Researcher: Our target is D,D-heptose 1,7-bisphosphate phosphatase from Myxococcota, possibly a single domain of it: MTPALFLDRDGTLIVDVGYPRDPALVEPIPGAIAALRELQAAYKLVIISNQSGIGRGLITEAEAQAVHERVVSVFDAAGVTFAGAYYCPHAPDASCRCRKPAPGLLLDAAAALGIDLQRSVMVGDKASDLAAGRAAGCGRVIGFNLDDDGDGSERVGTWSALVRCL

The starting binder is a nanobody: QVQLVESGGGLVQPRGSLRLSCAASGFISNINHMSWYRQAPGKEREMVSTIIIPTGSTNYSDSVKGRFTISRDNAKNTVYLHMNSLKPEDTAVYYCNAQYFFTSPWGQGTQVTVSS

Computed backbone of the complex, before any changes:
């Protein structure tokens, strides 16, 4: 089994535009590509994202899919390959197992891809990302541009800082 | 929607070999990975093998490592499970599964029976 870097998408990998539906607005966060080119030698890269705009009826599955395909295409063209991408489409009140802070997407990825959760890291810009990582049994959780609320979790403000602490 | 059709199951002697096929159709360009699962009577469905479609990287359960090989033919949109050194314990219905964006469609399954 191998370690994974579980990655929130909006606000961590790409600029958060709220309920993304237009692939033309996909813009990598500065430093993400350079960092992931280095990190993918040691980690399987796995996207873990809540896309509640689908369950709320604000974006279609086809629009969300086009944004996903653009994200993968942009990173792949720069030499970064994701081992998987897992999305929760549900509205917040849908009582699903997959919406972060629930760990379901991380657990599904670990089972299917042979991931060692104890050696894995969850990175995200929201408290729910860190909570999902803890609930899945990730060895580390790291807040990216996330205010410290006194929970003792690691925090970074840049992708270069993230690389240094891994 | 992604649709999956398994084939290649049957009756085989112990230590024999069999090749399963899973043909995918529909929006297959968005599949993250495809997997084989199996379910023996009275048991829970268990993962057997996974292939990551973009990279070709593979993963196997411990019970089949060294005996089974998962492979893909992207031109045919087909994933194979090459099963060697088969044991009676491998008797199960084998299911193909795709991780497709928001859903994980399943095939209808193909029976593999390893006789004594």
């Amino acid at each position: 089994m191998t370690p994974a870097l579980f990655l929130d998408r909006d606000g961590t990998l790409i600029v958060d535009v709220g309920y993304p539906r237009d692939p033309a607005l996909v813009e990598p966060i500065p430093g993400a590509i350079a960092a992931l080119r280095e990190l993918q030698a040691a980690y399987k890269l796995v996207i873990i994202s809540n896309q509640s705009g689908i369950g709320r009826g604000l974006i279609t599955e086809a629009e969300a899919q086009a944004v996903h395909e653009r994200v993968v295409s942009v990173f792949d063209a720069a030499g970064v390959t994701f081992a998987g991408a897992y999305y929760c489409p549900h509205a917040p009140d849908a009582s699903c197992r997959c919406r972060k802070p629930a760990p379901g997407l991380l657990l599904d990825a670990a089972a299917a891809l042979g991931i060692d959760l104890q050696r894995s890291v969850m990175v995200g810009d929201k408290a729910s990302d860190l909570a999902a990582g803890r609930a899945a049994g990730c060895g580390r959780v790291i807040g990216f541009n996330l205010d410290d609320d006194g929970d003792g979790s690691e925090r970074v403000g840049t992708w270069s800082a993230l690389v240094r602490c891994l | 929607q992604v649709q999956l059709v398994e084939s290649g199951g049957g009756l085989v002697q112990p230590r024999g070999s069999l090749r399963l096929s899973c043909a995918a159709s529909g929006f297959i360009s968005n599949i993250n990975h495809m997997s084989w699962y199996r379910q023996a009577p009275g048991k829970e469905r268990e993962m057997v093998s996974t292939i990551i479609i973009p990279t070709g990287s593979t993963n196997y359960s411990d019970s089949v490592k060294g005996r089974f090989t998962i492979s893909r033919d992207n031109a045919k949109n087909t994933v194979y499970l090459h099963m060697n050194s088969l044991k009676p314990e491998d008797t199960a219905v084998y299911y193909c599964n795709a991780q497709y964006f928001f859903t994980s469609p399943w095939g209808q399954g193909t029976q593999v029976t390893v006789s004594s």

How does it sit?

Modeller: Every structure and outcome here is computed, with no measurement behind it. Numbering is sequential along each chain, not by an antibody scheme. In CDR3, Phe101 and Phe102 lie against the target's Tyr87 and the helix carrying Ala64. CDR1 hydrogen-bonds to target Glu69, Ala85 and Tyr86, while CDR2 reaches target Ala112 and Leu113.

Researcher: In your opinion, does the mutant with His33 to Trp and Thr50 to Ala push affinity up or down?

Modeller: Far down, by prediction. His33 hydrogen-bonded to target Tyr86, and Thr50 to the backbone of target Ala112. The mutant has no reliable pose. Tryptophan's bulk or the missing hydroxyl could be responsible, so the starting design remains the baseline.

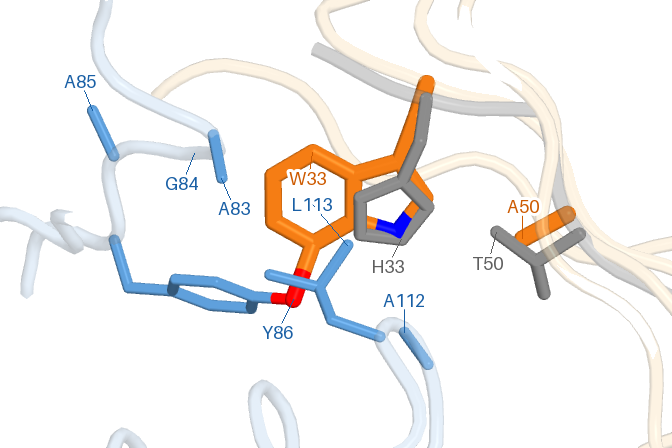
His33 to Trp and Thr50 to Ala near target Tyr86 and Ala112, with old side chains gray, new ones orange and target residues blue. These views use one predicted model apiece and draw its polar contacts as dashes; some don't hold up in repeat predictions, and the text doesn't count them.

Researcher: Do Asn32 to Gln and Phe102 to Asn cost us binding?

Modeller: No, predicted binding improves, and both carry forward. In CDR1, the longer Gln32 keeps the hydrogen bond to target Ala85's backbone and adds packing on Gly84 and Ala85. Asn102 only grazes the patch phenylalanine covered, so I suspect the gain comes from Gln32, though it isn't isolated.

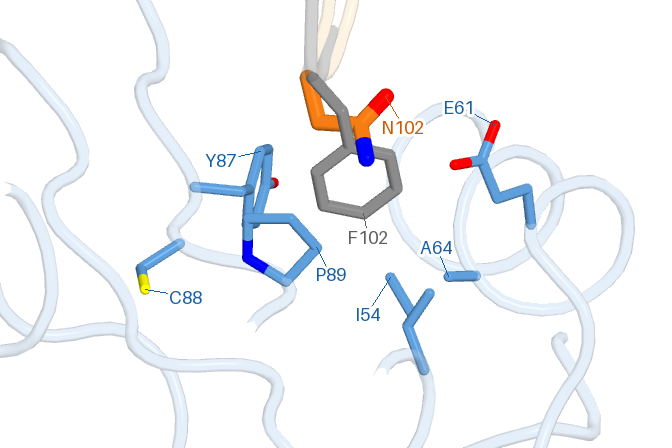
Phe102 to Asn beside target Ile54, Tyr87 and Pro89.

Researcher: With Gln99 to Arg and Phe101 to Leu, is binding stronger or weaker?

Modeller: Stronger in the model, making this the baseline. Arg99 still rests on target Tyr86 and adds a salt bridge to Asp108. Leu101 trades target Ala64 for Ala85 and forms a backbone-to-backbone hydrogen bond with Tyr87, perhaps because a smaller side chain lets the loop approach. Either could help. Binder Asn59 also gains a bond to target Ala112's backbone.

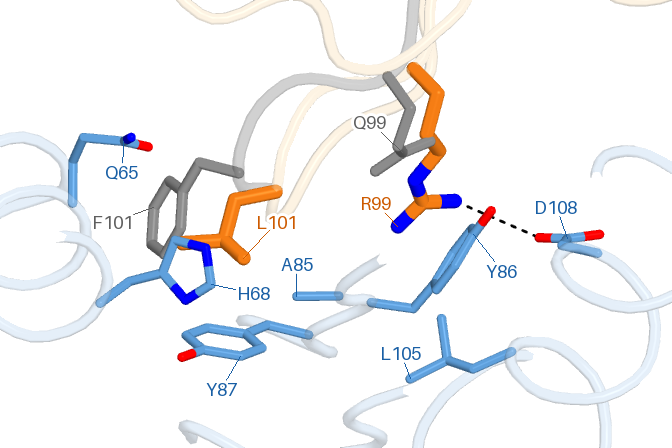
Gln99 to Arg and Phe101 to Leu near target Tyr86, Tyr87 and Asp108.

Researcher: Which way do Asn59 to Ser and Leu101 to Asp shift affinity?

Modeller: Predicted affinity falls steeply, and no dependable pose remains. Serine may be too short for Asn59's bond, while aspartate puts a charge where leucine packed against target Ala85 and Tyr87. We keep the baseline.

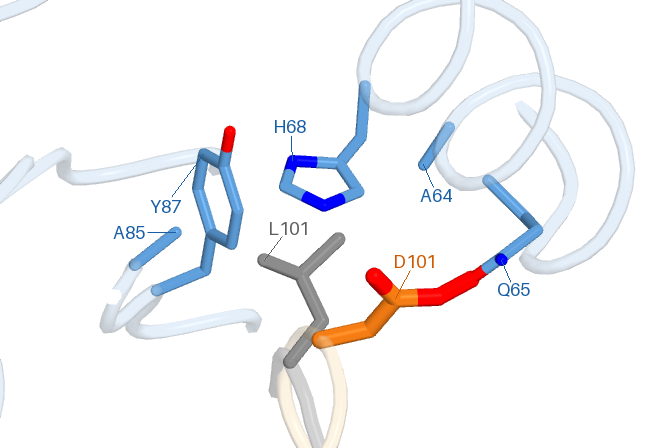
Leu101 to Asp beside target His68, Ala85 and Tyr87.

Researcher: Would you keep or drop Gln32 to Asp with Leu101 to Ile?

Modeller: Drop it; modelled binding suffers. Asp32 loses the bond to target Ala85 and only brushes that strand. Ile101 preserves the backbone bond to target Tyr87 but leaves Ala85. Both may loosen the hold on the strand.

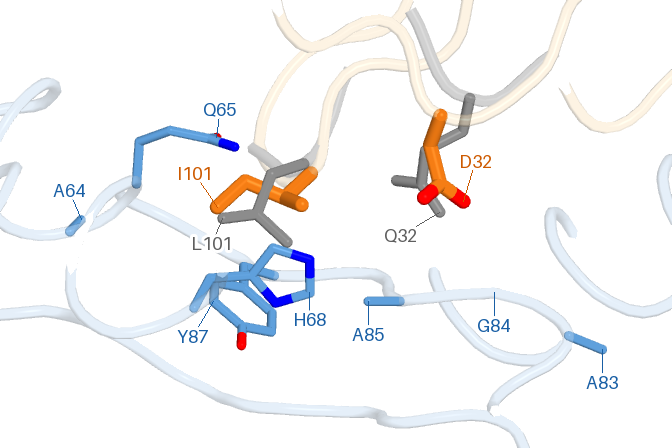
Gln32 to Asp and Leu101 to Ile around target Ala85 and Tyr87.

Researcher: What's your view of Arg99 to Tyr with Leu101 to Phe: up or down?

Modeller: Well down in predicted affinity, so neither stays. Tyr99 bonds to target Ala85's backbone but cannot form the Asp108 salt bridge. Phe101 reaches target Ile54 and Ala64 yet loses the backbone bond to Tyr87. The new contacts apparently don't compensate.

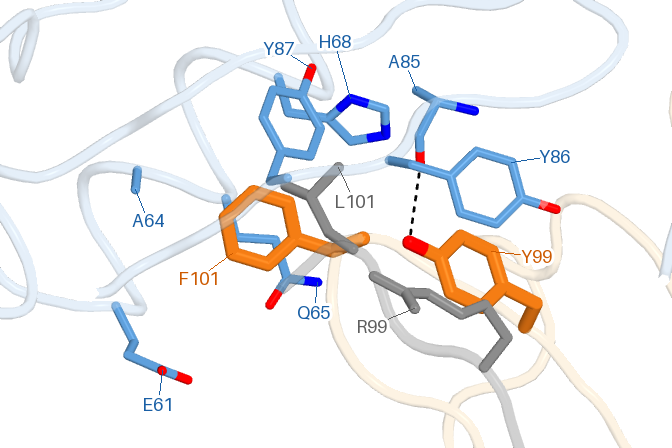
Arg99 to Tyr and Leu101 to Phe near target Ala85, Tyr86 and Tyr87.

Researcher: Is there a cost to Asn30 to Arg with Asn59 to Thr?

Modeller: Yes, a large predicted loss, and we discard both. Arg30 keeps contact with target Gln65 and adds a salt bridge to Glu69. Thr59, however, loses the bond to target Ala112 and merely skims Leu113.

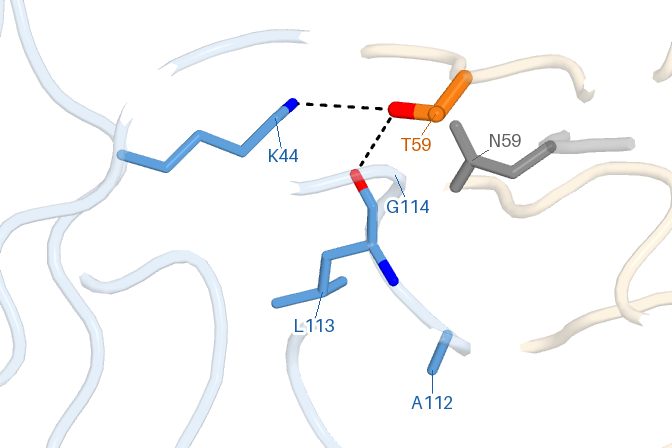
Asn59 to Thr near target Ala112, Leu113 and Gly114.

Researcher: And Asn30 to Arg alone: stronger or weaker?

Modeller: Much weaker, the model says, with no trustworthy pose, so it is rejected. Asn30 lay against target Gln65, and arginine there is harmful even without Thr59. The contacts don't explain why.

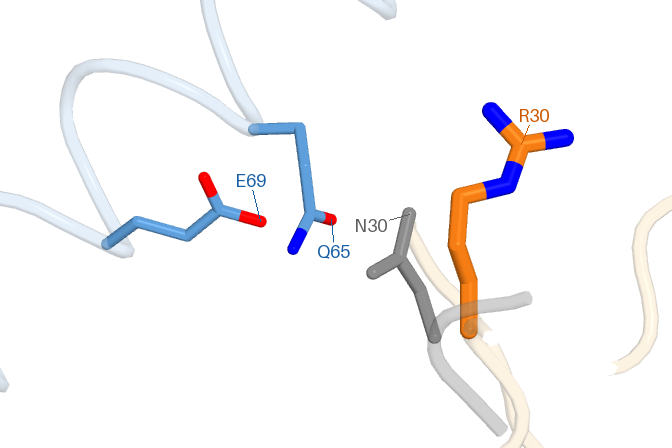
Asn30 to Arg, overlaid on the earlier design's pose, near target Gln65 and Glu69.

Researcher: Predict the direction for His33 to Val with Asn102 to Tyr.

Modeller: Sharply downward in computed affinity; the baseline stands. Tyr102 expands from target Pro89 onto Gln51, Ile54, Ala64 and Tyr87. But Val33 cannot hydrogen-bond to target Tyr86, and binder Gln32 loses its bond too. Those losses may outweigh the packing.

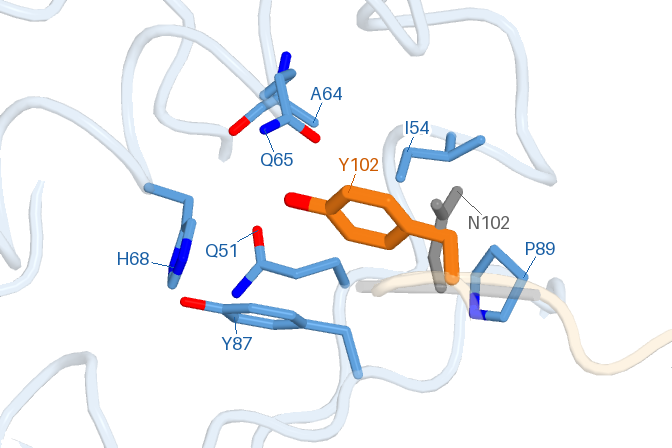
Asn102 to Tyr among target Ile54, Ala64, Tyr87 and Pro89.

Researcher: Keep or drop Arg99 to Tyr with Leu101 to Val?

Modeller: Drop it; predicted binding is far poorer and the pose uncertain. Tyrosine again removes the charge facing target Asp108, and valine may be too short to replace leucine's packing.

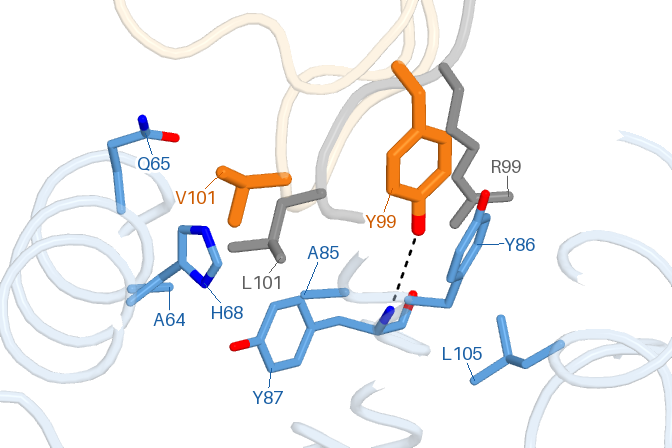
Arg99 to Tyr and Leu101 to Val near target His68, Tyr86 and Tyr87.

Researcher: Do you think Gln32 to Phe with Asn59 to Val moves affinity up or down?

Modeller: Far down, as modelled, so both go. Phe32 gains packing on target His68, Val72 and Phe82, and Val59 still touches Leu113. Yet both lose their bonds to the target backbone, as does binder Leu101. Hydrophobic contact seems a poor replacement here.

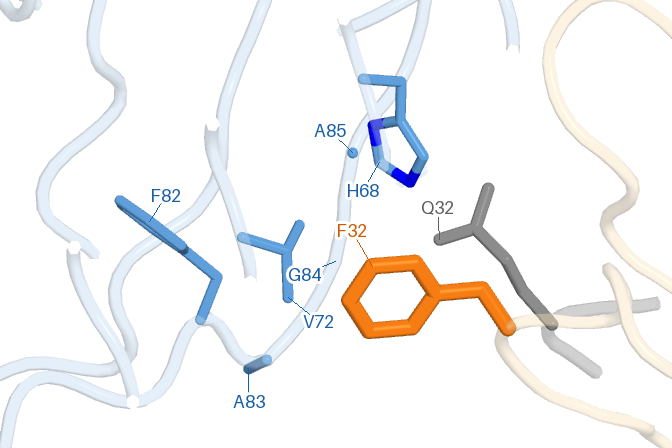
Gln32 to Phe near target His68, Val72, Phe82 and Ala85.

Researcher: Do Arg99 to Thr and Leu101 to Phe cost anything?

Modeller: Yes, predicted binding drops heavily, and neither is kept. The short Thr99 holds neither target Tyr86 nor Asp108. Phe101 again packs broadly without the backbone bond to target Tyr87.

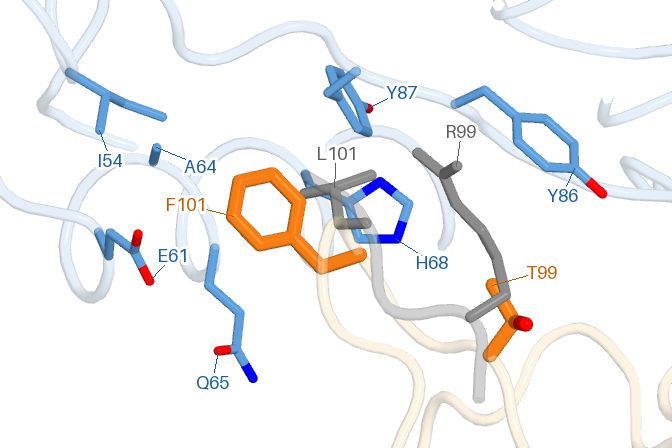
Arg99 to Thr and Leu101 to Phe near target Ala64, Tyr86 and Tyr87.

Researcher: Stronger or weaker for Thr50 to Pro with Asn59 to Ala?

Modeller: Much weaker by prediction, leaving the baseline unchanged. Pro50 rests on target Ala112 as threonine did, whereas Ala59 gives up both the Ala112 bond and the Leu113 packing. That makes Ala59 the likelier cause.

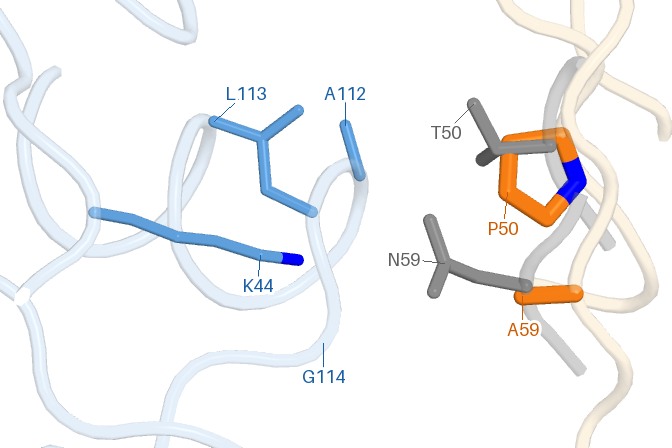
Thr50 to Pro and Asn59 to Ala near target Ala112 and Leu113.

Researcher: Which way does Asn102 to Phe shift affinity?

Modeller: Upward; affinity likely rises, and this becomes the baseline. Asparagine packed only against target Pro89, while the restored ring also covers Ile54, Glu61, Ala64, Gln65 and Tyr87. Burying this largely nonpolar patch probably explains the gain, despite binder Asn59 losing its bond.

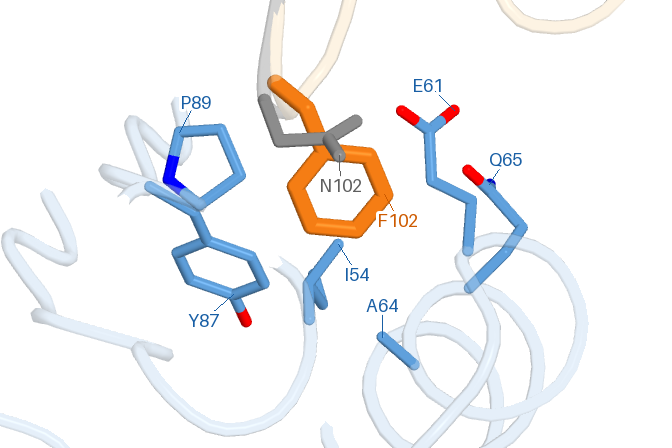
Asn102 to Phe among target Ile54, Ala64, Tyr87 and Pro89.

Researcher: Would you keep Arg99 to Lys?

Modeller: No, expected binding suffers badly. Lysine retains the charge and the packing on target Tyr86, but the Asp108 salt bridge disappears, along with binder Leu101's backbone bond. Arginine's reach and forked tip seem to matter beyond charge alone.

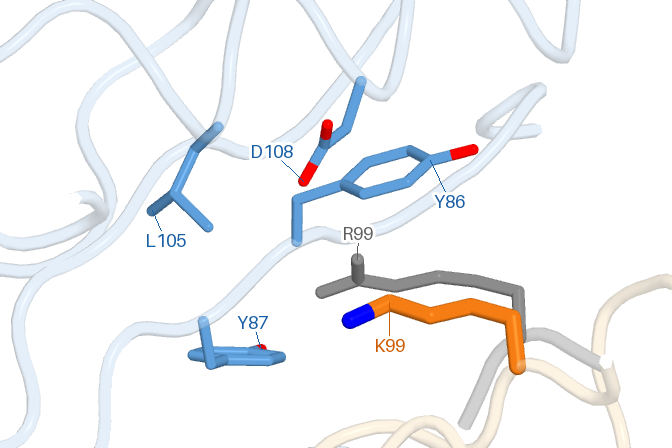
Arg99 to Lys near target Tyr86 and Asp108.

Researcher: Your opinion on Thr50 to Pro with Gly56 to Asp: up or down?

Modeller: Up, by prediction, and both are kept. Pro50 stays against target Ala112 but loses the backbone bond threonine makes in this baseline. Asp56, like glycine, has no lasting target contact. The contacts don't explain the gain; either substitution might stiffen CDR2.

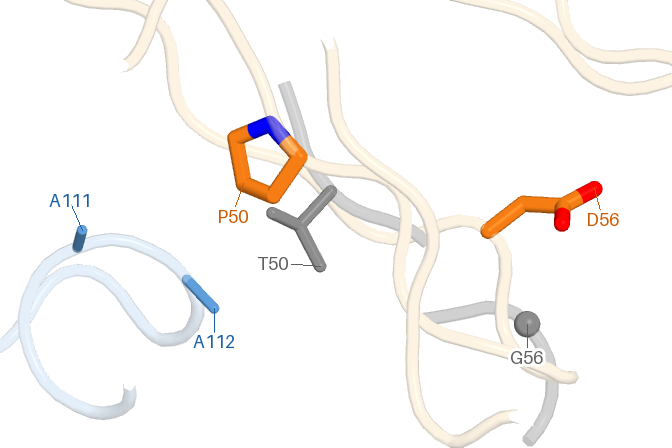
Thr50 to Pro and Gly56 to Asp, with target Ala111 and Ala112.

Researcher: Which design is best overall?

Modeller: That last mutant, with a confidently modelled interface and far better predicted binding than the start. It carries Gln32, Pro50, Asp56, Arg99 and Leu101: QVQLVESGGGLVQPRGSLRLSCAASGFISNIQHMSWYRQAPGKEREMVSPIIIPTDSTNYSDSVKGRFTISRDNAKNTVYLHMNSLKPEDTAVYYCNARYLFTSPWGQGTQVTVSS

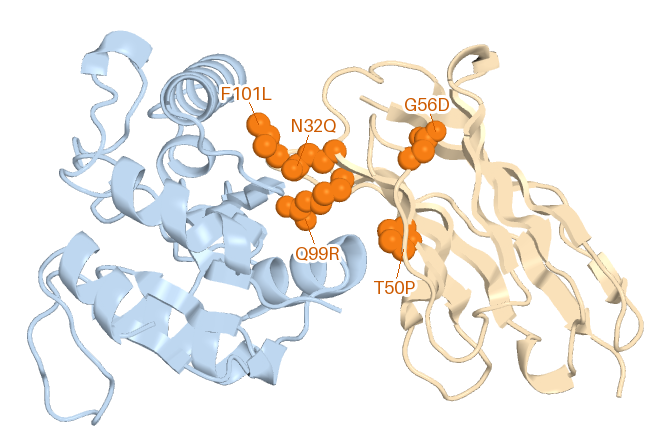
The final complex, target pale blue and binder pale orange, with side chains that differ from the start as orange spheres.

Researcher: So what does this target want?

Modeller: The predictions favor arginine at binder position 99 for target Asp108, and phenylalanine at 102 for the patch around Ile54, Tyr87 and Pro89. At 101 they lean toward leucine, which packs while allowing the backbone bond to target Tyr87.

They also favor hydrogen-bonding side chains: Gln32 for target Ala85, His33 for Tyr86 and Asn59 for Ala112, though that evidence comes from paired substitutions. Binder Met47 and Pro50 add nonpolar packing on target Ala112. Avoid arginine at 30, lysine or neutral replacements for Arg99, and trading those hydrogen bonds for hydrophobic bulk.